# Designing a minibinder for an Aha1-like domain

The target was an Activator of Hsp90 ATPase homologue 1/2-like C-terminal domain-containing protein, and the binder was a 66-residue design with two helices.

Target sequence: MVVKTGTIRQRLLIASVTPKEVYSALIDPKKHSAFTGSRATCDPRRGGKFNAWDKYISGKNLELVKGKKIVQEWKTSEWPEDYPSSILELTFTRKKGGTELRMVHSKVPASQVAKYSEGWGTSYWEPLKEYFGRTVRIETKPKSPKNWEENFSCR

Starting binder: QPPPFSLEEIEMMAEIVRALLRILRRARRRVYANGGSEEERSRLNELTKLLEDILGILLQMAEEAQ

This is the structural model for those sequences.
Amino acid sequence: MVVKTGTIRQRLLIASVTPKEVYSALIDPKKHSAFTGSRATCDPRRGGKFNAWDKYISGKNLELVKGKKIVQEWKTSEWPEDYPSSILELTFTRKKGGTELRMVHSKVPASQVAKYSEGWGTSYWEPLKEYFGRTVRIETKPKSPKNWEENFSCR
Amino acid sequence: QPPPFSLEEIEMMAEIVRALLRILRRARRRVYANGGSEEERSRLNELTKLLEDILGILLQMAEEAQ
């Protein structure tokens, strides 16, 4: 029985790549598999299903705006079947010298927030940095219970 | 009730686990790139998941120690 959820907000700056390149790495299953080292699949359309990490992660694409936004229902195989999916929103913005990736991962079971916040860094952002062969600056926001979002990593 | 570990000790343990996760990430990428079997990938994924669970526990303990 789960009564609480939380939101993870993170952003990172990726030098010398375009928003379309970052978007493509997350949506194209071959690229996704290459940088994570685990199998991914994706039907890249609204309503299309996806999985990642050899089916550990699964969900459905809710909104895909090429080079700009990905919104997905997102869950893991560890969640009870009747749990509602979380919502993953990724936006990609051209910045001077590269791309800003901003993530909002909402409706995450509260007990998983710390684990997934760290896991985004270790299992996605660091591997993505290595994939592009570039230094990625991860901006950390202070923890705040009010108008300020928590949990992003610059480690 | 006093915590069993200081914040510094918890952070040290977390950093060790993060280092292990980085090693596993490189191994998973090598196995995937070399066409590794489903069984080989599954072992590495299981180890990764166990370490991420441990990291989650450590991060919860760190929150409590602050």

The site on the target included a helix and loop around A34–R39, the aromatic W53 and Y56, and a helical stretch from A114 to R134 rich in charged residues. Every structure and binding outcome here was computed, with nothing measured experimentally.

Each variant was made from the baseline, the best design up to that point, and compared with it. The starting binder could not be placed reliably on the target.

## D53T/L55H/G56Q

Three swaps changed binder helix 2, where no contacts could yet be assigned. The modelled interaction got weaker, and the placement remained too uncertain to suggest why.

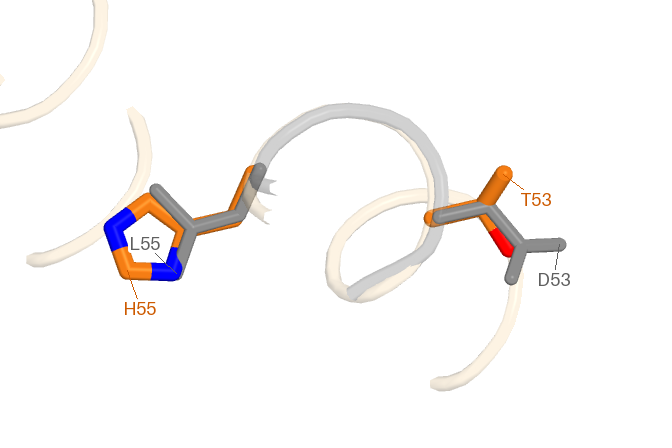
D53T and L55H, with old side chains gray and new ones orange; target residues, blue in close-ups, are too distant to appear here. Dashes in these pictures mark polar contacts in a single prediction; a bond that most other predictions lack is treated as absent in the text.

## R28M/R41K/N45D

These swaps removed a positive charge from helix 1, kept one on helix 2 and added an acid nearby. Together they were predicted to diminish binding, again without a dependable pose.

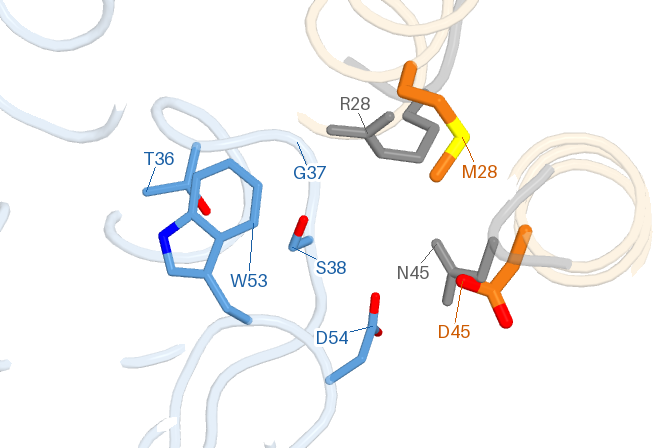
R28M and N45D near target T36–S38, W53 and D54.

## R18W

A bulky tryptophan replaced an arginine on helix 1. The modelled interface deteriorated, and no trustworthy contacts emerged.

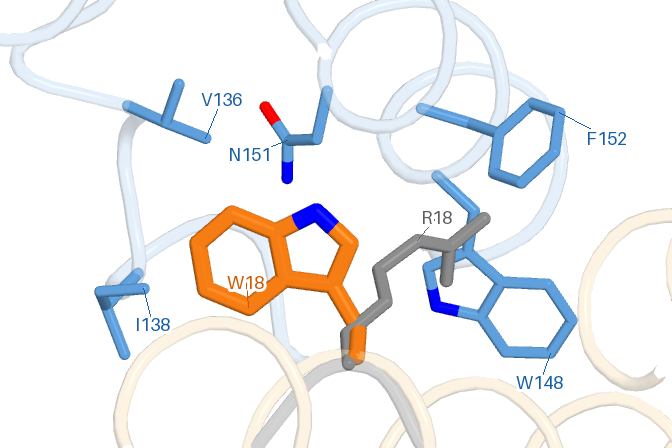
R18W with target V136, I138, W148, N151 and F152.

## R18F/L21F

Two phenylalanines went in about a turn apart on helix 1. Predicted binding diminished, with the binder's position still unresolved.

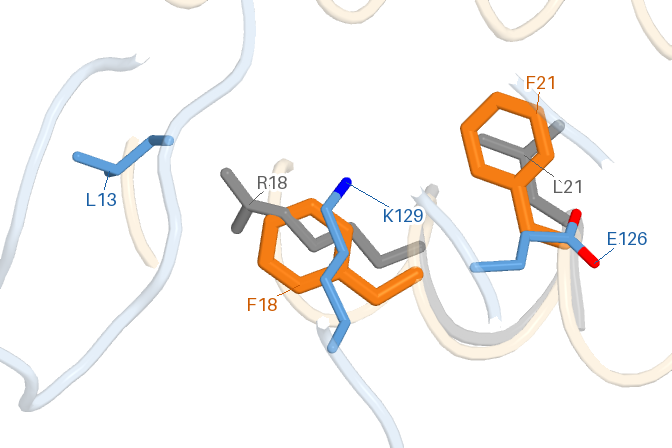
R18F/L21F with target L13, E126 and K129.

## Y32M/K49Q/E52D

This variant removed a ring, neutralized a lysine and shortened an acid. It weakened the modelled interaction and offered no reliable pose to interpret.

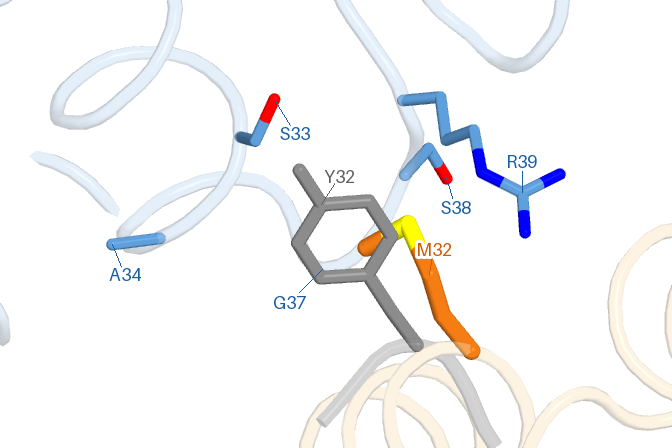
Y32M near target S33, A34 and G37–R39.

## R28F

Binder R28 was changed alone, to an aromatic residue. The swap was predicted to diminish binding, and docking stayed uncertain.

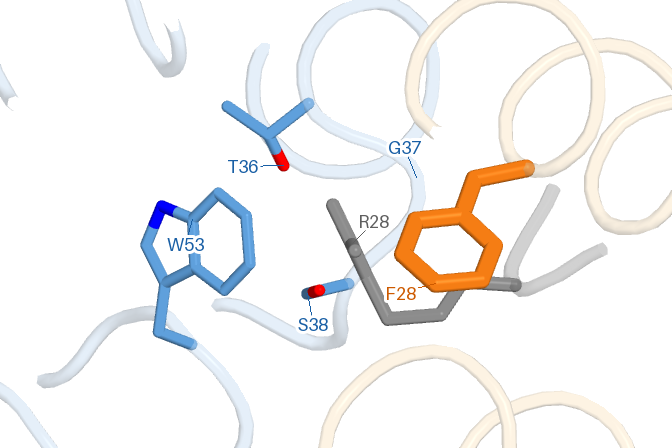
R28F near target T36–S38 and W53.

## E52A

The starting binder's E52, on helix 2, was cut back to alanine. The modelled interface improved, and this became the baseline.

The binder now had a credible pose, in which A52 only grazed target K115. The benefit probably came from removing glutamate, whose charge is costly to bury, more than from anything alanine added.

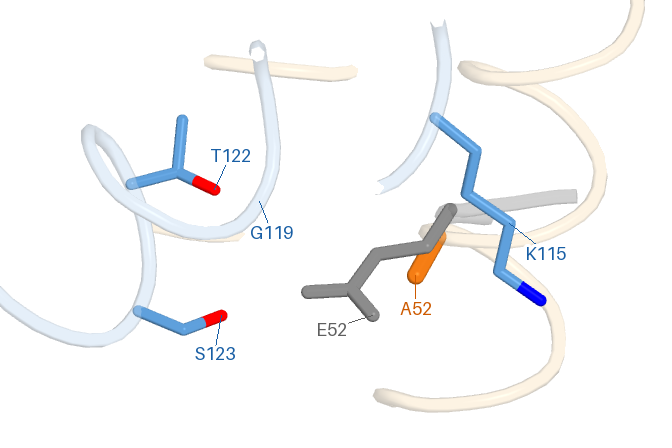
E52A with target K115, G119, T122 and S123.

## P3S

Serine replaced P3, a binder loop residue with no consistent target contact. Predicted binding was essentially unchanged, and the swap was not kept. S3 found no partner either, although a salt bridge appeared elsewhere, between binder K49 and target E78.

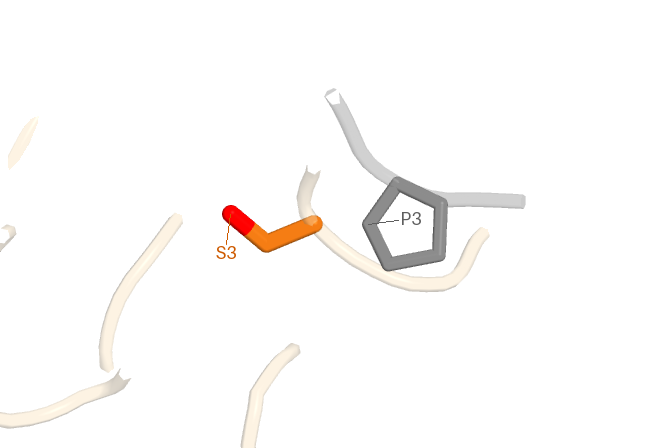
P3S, with no target residue close enough to show.

## A52W

The alanine that grazed target K115 became tryptophan. This was predicted to boost binding and was carried forward.

W52 hydrogen-bonded to target Y56 and lay against K115, Y116 and G119. Glycine leaves room on a helix surface, which the broad indole plausibly filled. Binder R22 also gained a salt bridge to target E126, while binder D53 lost one to K115.

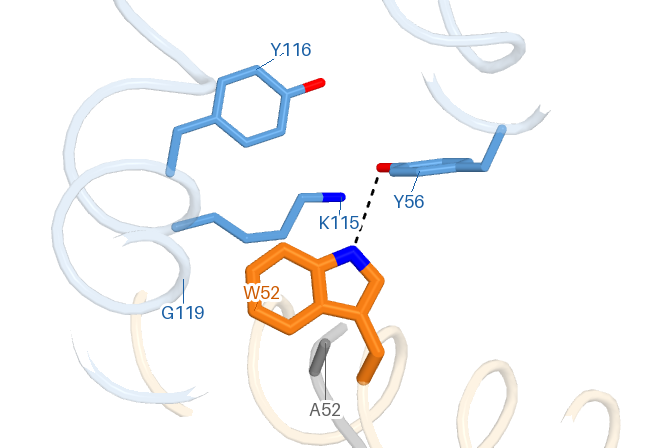
A52W with target Y56, K115, Y116 and G119.

## R29F

Phenylalanine replaced R29 on helix 1, which had hydrogen-bonded to the target's F35 backbone and paired with E130, despite the nearby positive R134. The modelled interaction got weaker.

F29 rested against target Y131, but several polar contacts elsewhere disappeared. The ring's packing apparently did not repay those losses.

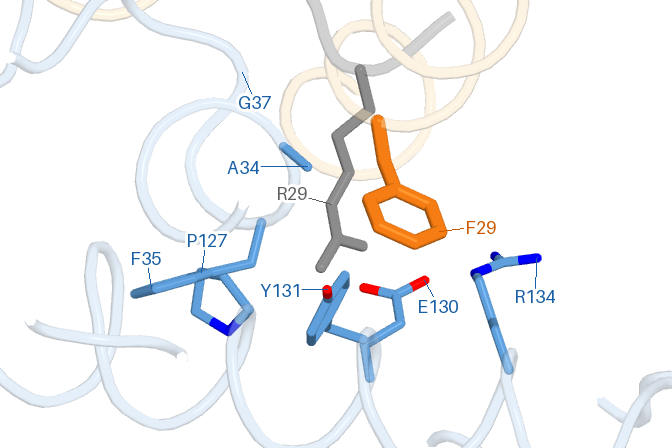
R29F with target F35, E130, Y131 and R134.

## L59F

L59, on helix 2 against target A114 and E118, was enlarged to phenylalanine. The modelled interface deteriorated.

F59 touched both residues and K115, but binder W52 lost its hydrogen bond to Y56, and binder L55 left E118. The extra bulk may have disturbed how the helix sat.

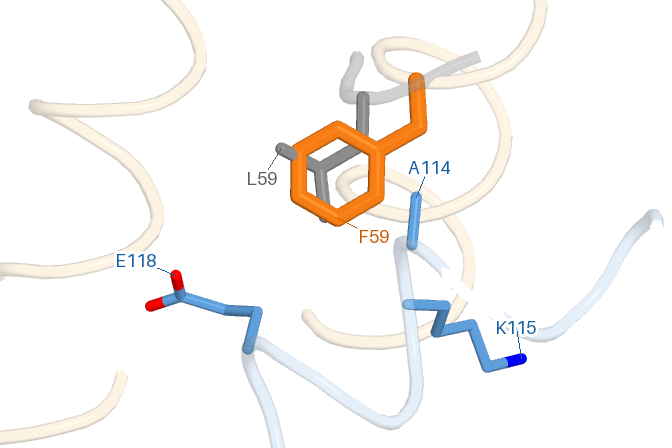
L59F with target A114, K115 and E118.

## R28Q/Q60R

Binder R28, which hydrogen-bonded to target S38 and the T36 backbone and touched G37 and W53, became glutamine. Q60, without a regular partner, became arginine. The pair was predicted to boost binding and joined the baseline.

Q28 retained only the G37 contact, and R60 made no lasting one. Binder R25 shifted from target T122 and E126 to S123. These contacts did not clearly explain the gain, and neither swap could be credited alone.

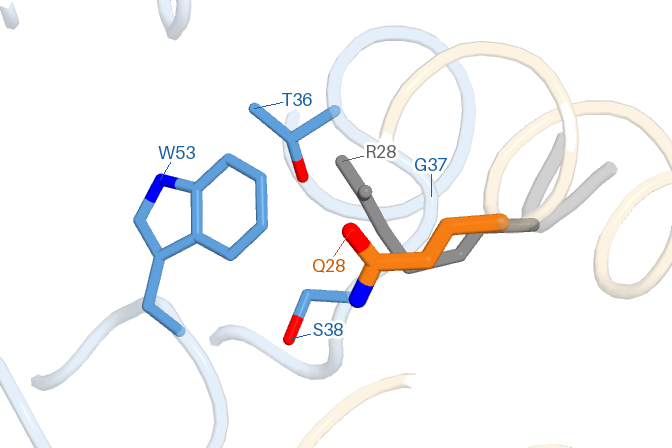
R28Q with target T36–S38 and W53.

## L59A

Binder L59, now against target A114 and K115, was trimmed to alanine. The modelled interaction got stronger, and the swap was kept.

A59 only brushed A114 and E118, while binder R18 and L21 reached target T122, and R25 reached P127. A smaller residue may have let helix 1 settle closer, even though W52 lost some contacts.

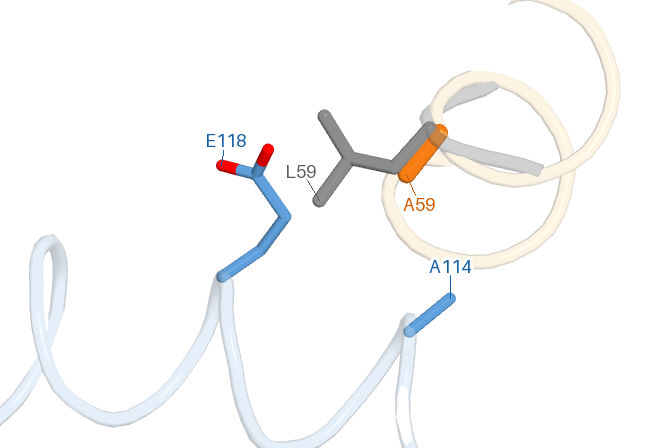
L59A with target A114 and E118.

## L55H

Histidine replaced L55, which lay on helix 2 against target E118. Predicted binding diminished sharply.

H55 still touched E118, but binder L21, R25 and Q28 lost packing contacts, despite gains elsewhere. A polar ring probably fitted this spot less well than leucine.

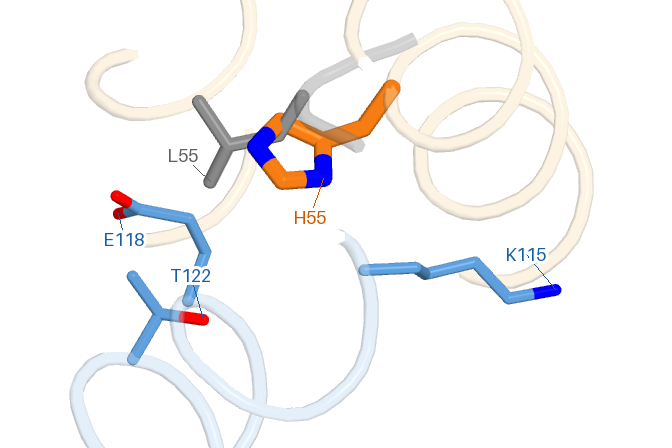
L55H with target K115, E118 and T122.

## L55I

The same leucine beside target E118 became its isomer, isoleucine. The modelled interface deteriorated.

The contacts were unchanged and gave no explanation. Isoleucine branches closer to the backbone, so shape may have mattered as well as hydrophobicity.

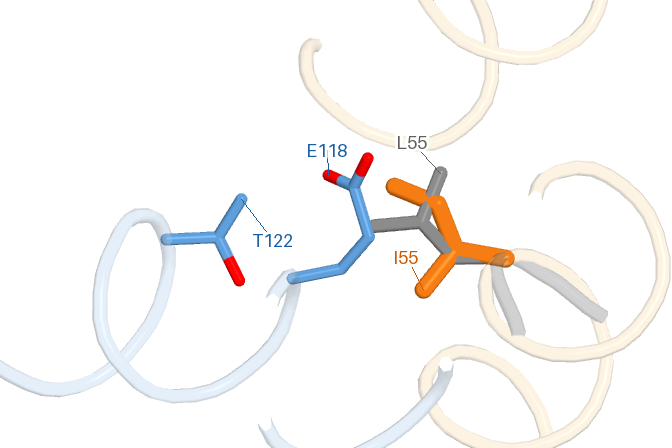
L55I with target E118 and T122.

## Q28R/K49F/R60M

Binder Q28, against target G37 and W53, reverted to arginine. K49, against Y56, became phenylalanine, and R60, by now hydrogen-bonded to the S111 backbone, became methionine. The modelled interface improved, and all three were carried forward.

R28 regained its hydrogen bond to the T36 backbone, F49 contacted both W53 and Y56, and M60 met A114. Aromatic packing was a plausible contributor, but no swap was isolated.

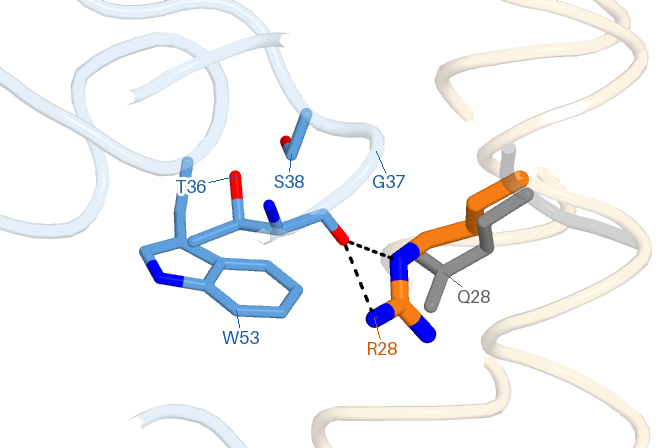
Q28R with target T36–S38 and W53.

## R18D/R28V/W52Y

Binder R18, salt-bridged to target E118, became an acid, and R28, bonded to the T36 backbone, became valine. W52, nestled among target W53, Y56, K115 and S123, shrank to tyrosine. The modelled interaction got much weaker.

No reliable pose remained. Repulsion from E118, a lost hydrogen bond and reduced packing could each have contributed.

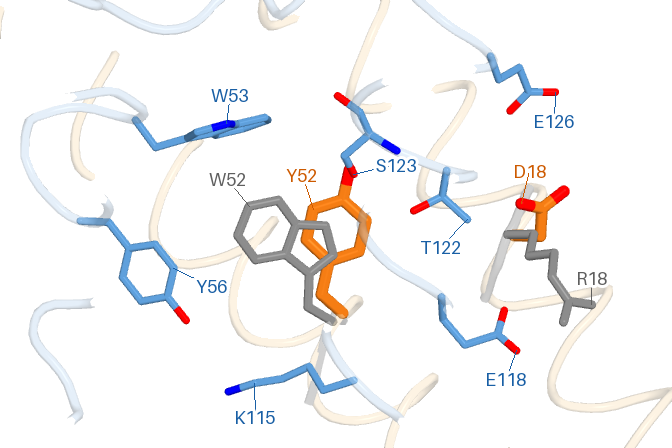
W52Y and R18D with target W53, Y56, K115, E118 and S123.

## R25E/Y32K/A59D

Binder R25, paired with target E126 and E130, had its charge reversed. Y32, against S33, A34 and G37, became lysine, and A59, against E118, became aspartate. The combination was predicted to diminish binding greatly.

The binder could no longer be placed with confidence. Two new acids facing an acidic helix suggested repulsion, though losing the tyrosine may also have counted.

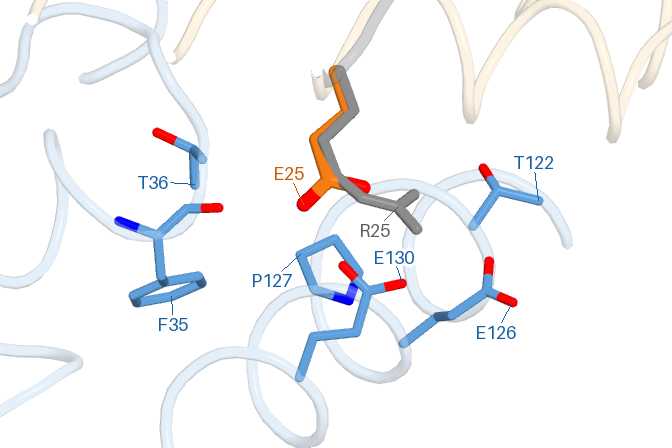
R25E with target T122, E126, P127 and E130.

## R29I/Y32E/M60L

Isoleucine replaced binder R29, which engaged target E130 and the F35 and P127 backbones. Y32, against S33, A34 and G37, became glutamate, and M60, against A114, became leucine. Predicted binding held about level, so the baseline stayed.

I29 made only glancing contact, E32 formed a salt bridge with target R39, and L60 remained on A114. The new charge pair, or relief of repulsion from target R134, may have offset the losses.

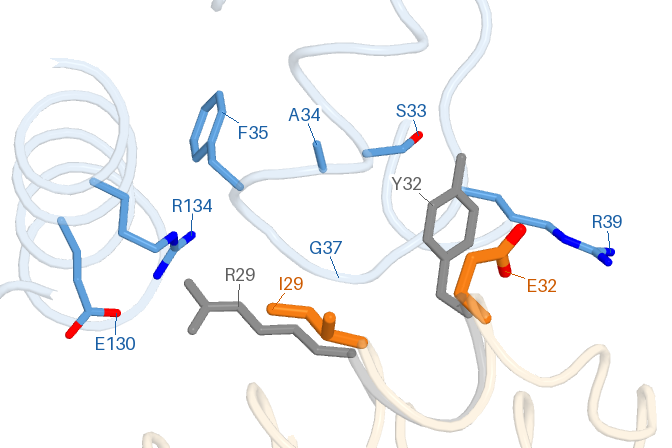
R29I and Y32E with target A34, G37, R39, E130 and R134.

## The final design and what the target wanted

The best design came from the Q28R/K49F/R60M variant. It differed from the start by K49F/E52W/L59A/Q60M and had a far stronger modelled interaction, with a confidently predicted interface.

Final binder: QPPPFSLEEIEMMAEIVRALLRILRRARRRVYANGGSEEERSRLNELTFLLWDILGILAMMAEEAQ

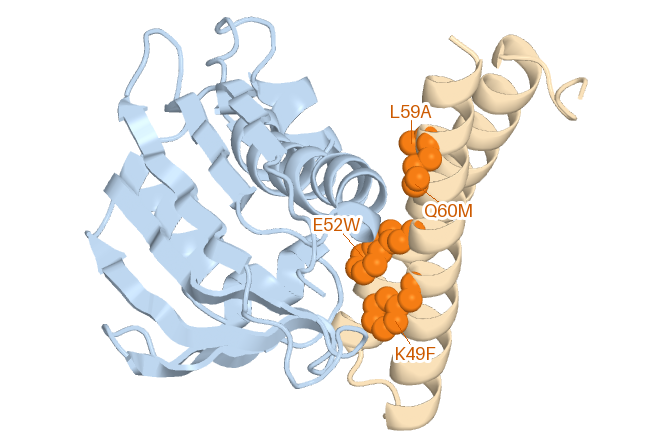
The final complex, with the target pale blue, the binder pale orange and side chains changed from the start as orange spheres.

On binder helix 2, the predictions favored shape-matched, largely nonpolar side chains. Single swaps supported tryptophan at 52, beside target W53, Y56 and K115, with leucine at 55 and a small alanine at 59 against E118. F49 on the target's aromatic pair and M60 on A114 were supported only in combination.

On helix 1, the favored design presented R18, R22, R25 and R29 to the target's acidic E118, E126 and E130, while R28 and Y32 covered the region around target G37. The arginines at 28 and 29 were replaceable in some combinations.

The predictions argued against glutamate at 52, histidine or isoleucine at 55, and phenylalanine at 29 or 59. Less directly, from combined swaps, they also disfavored acids at 18, 25 and 59, facing the target's glutamates.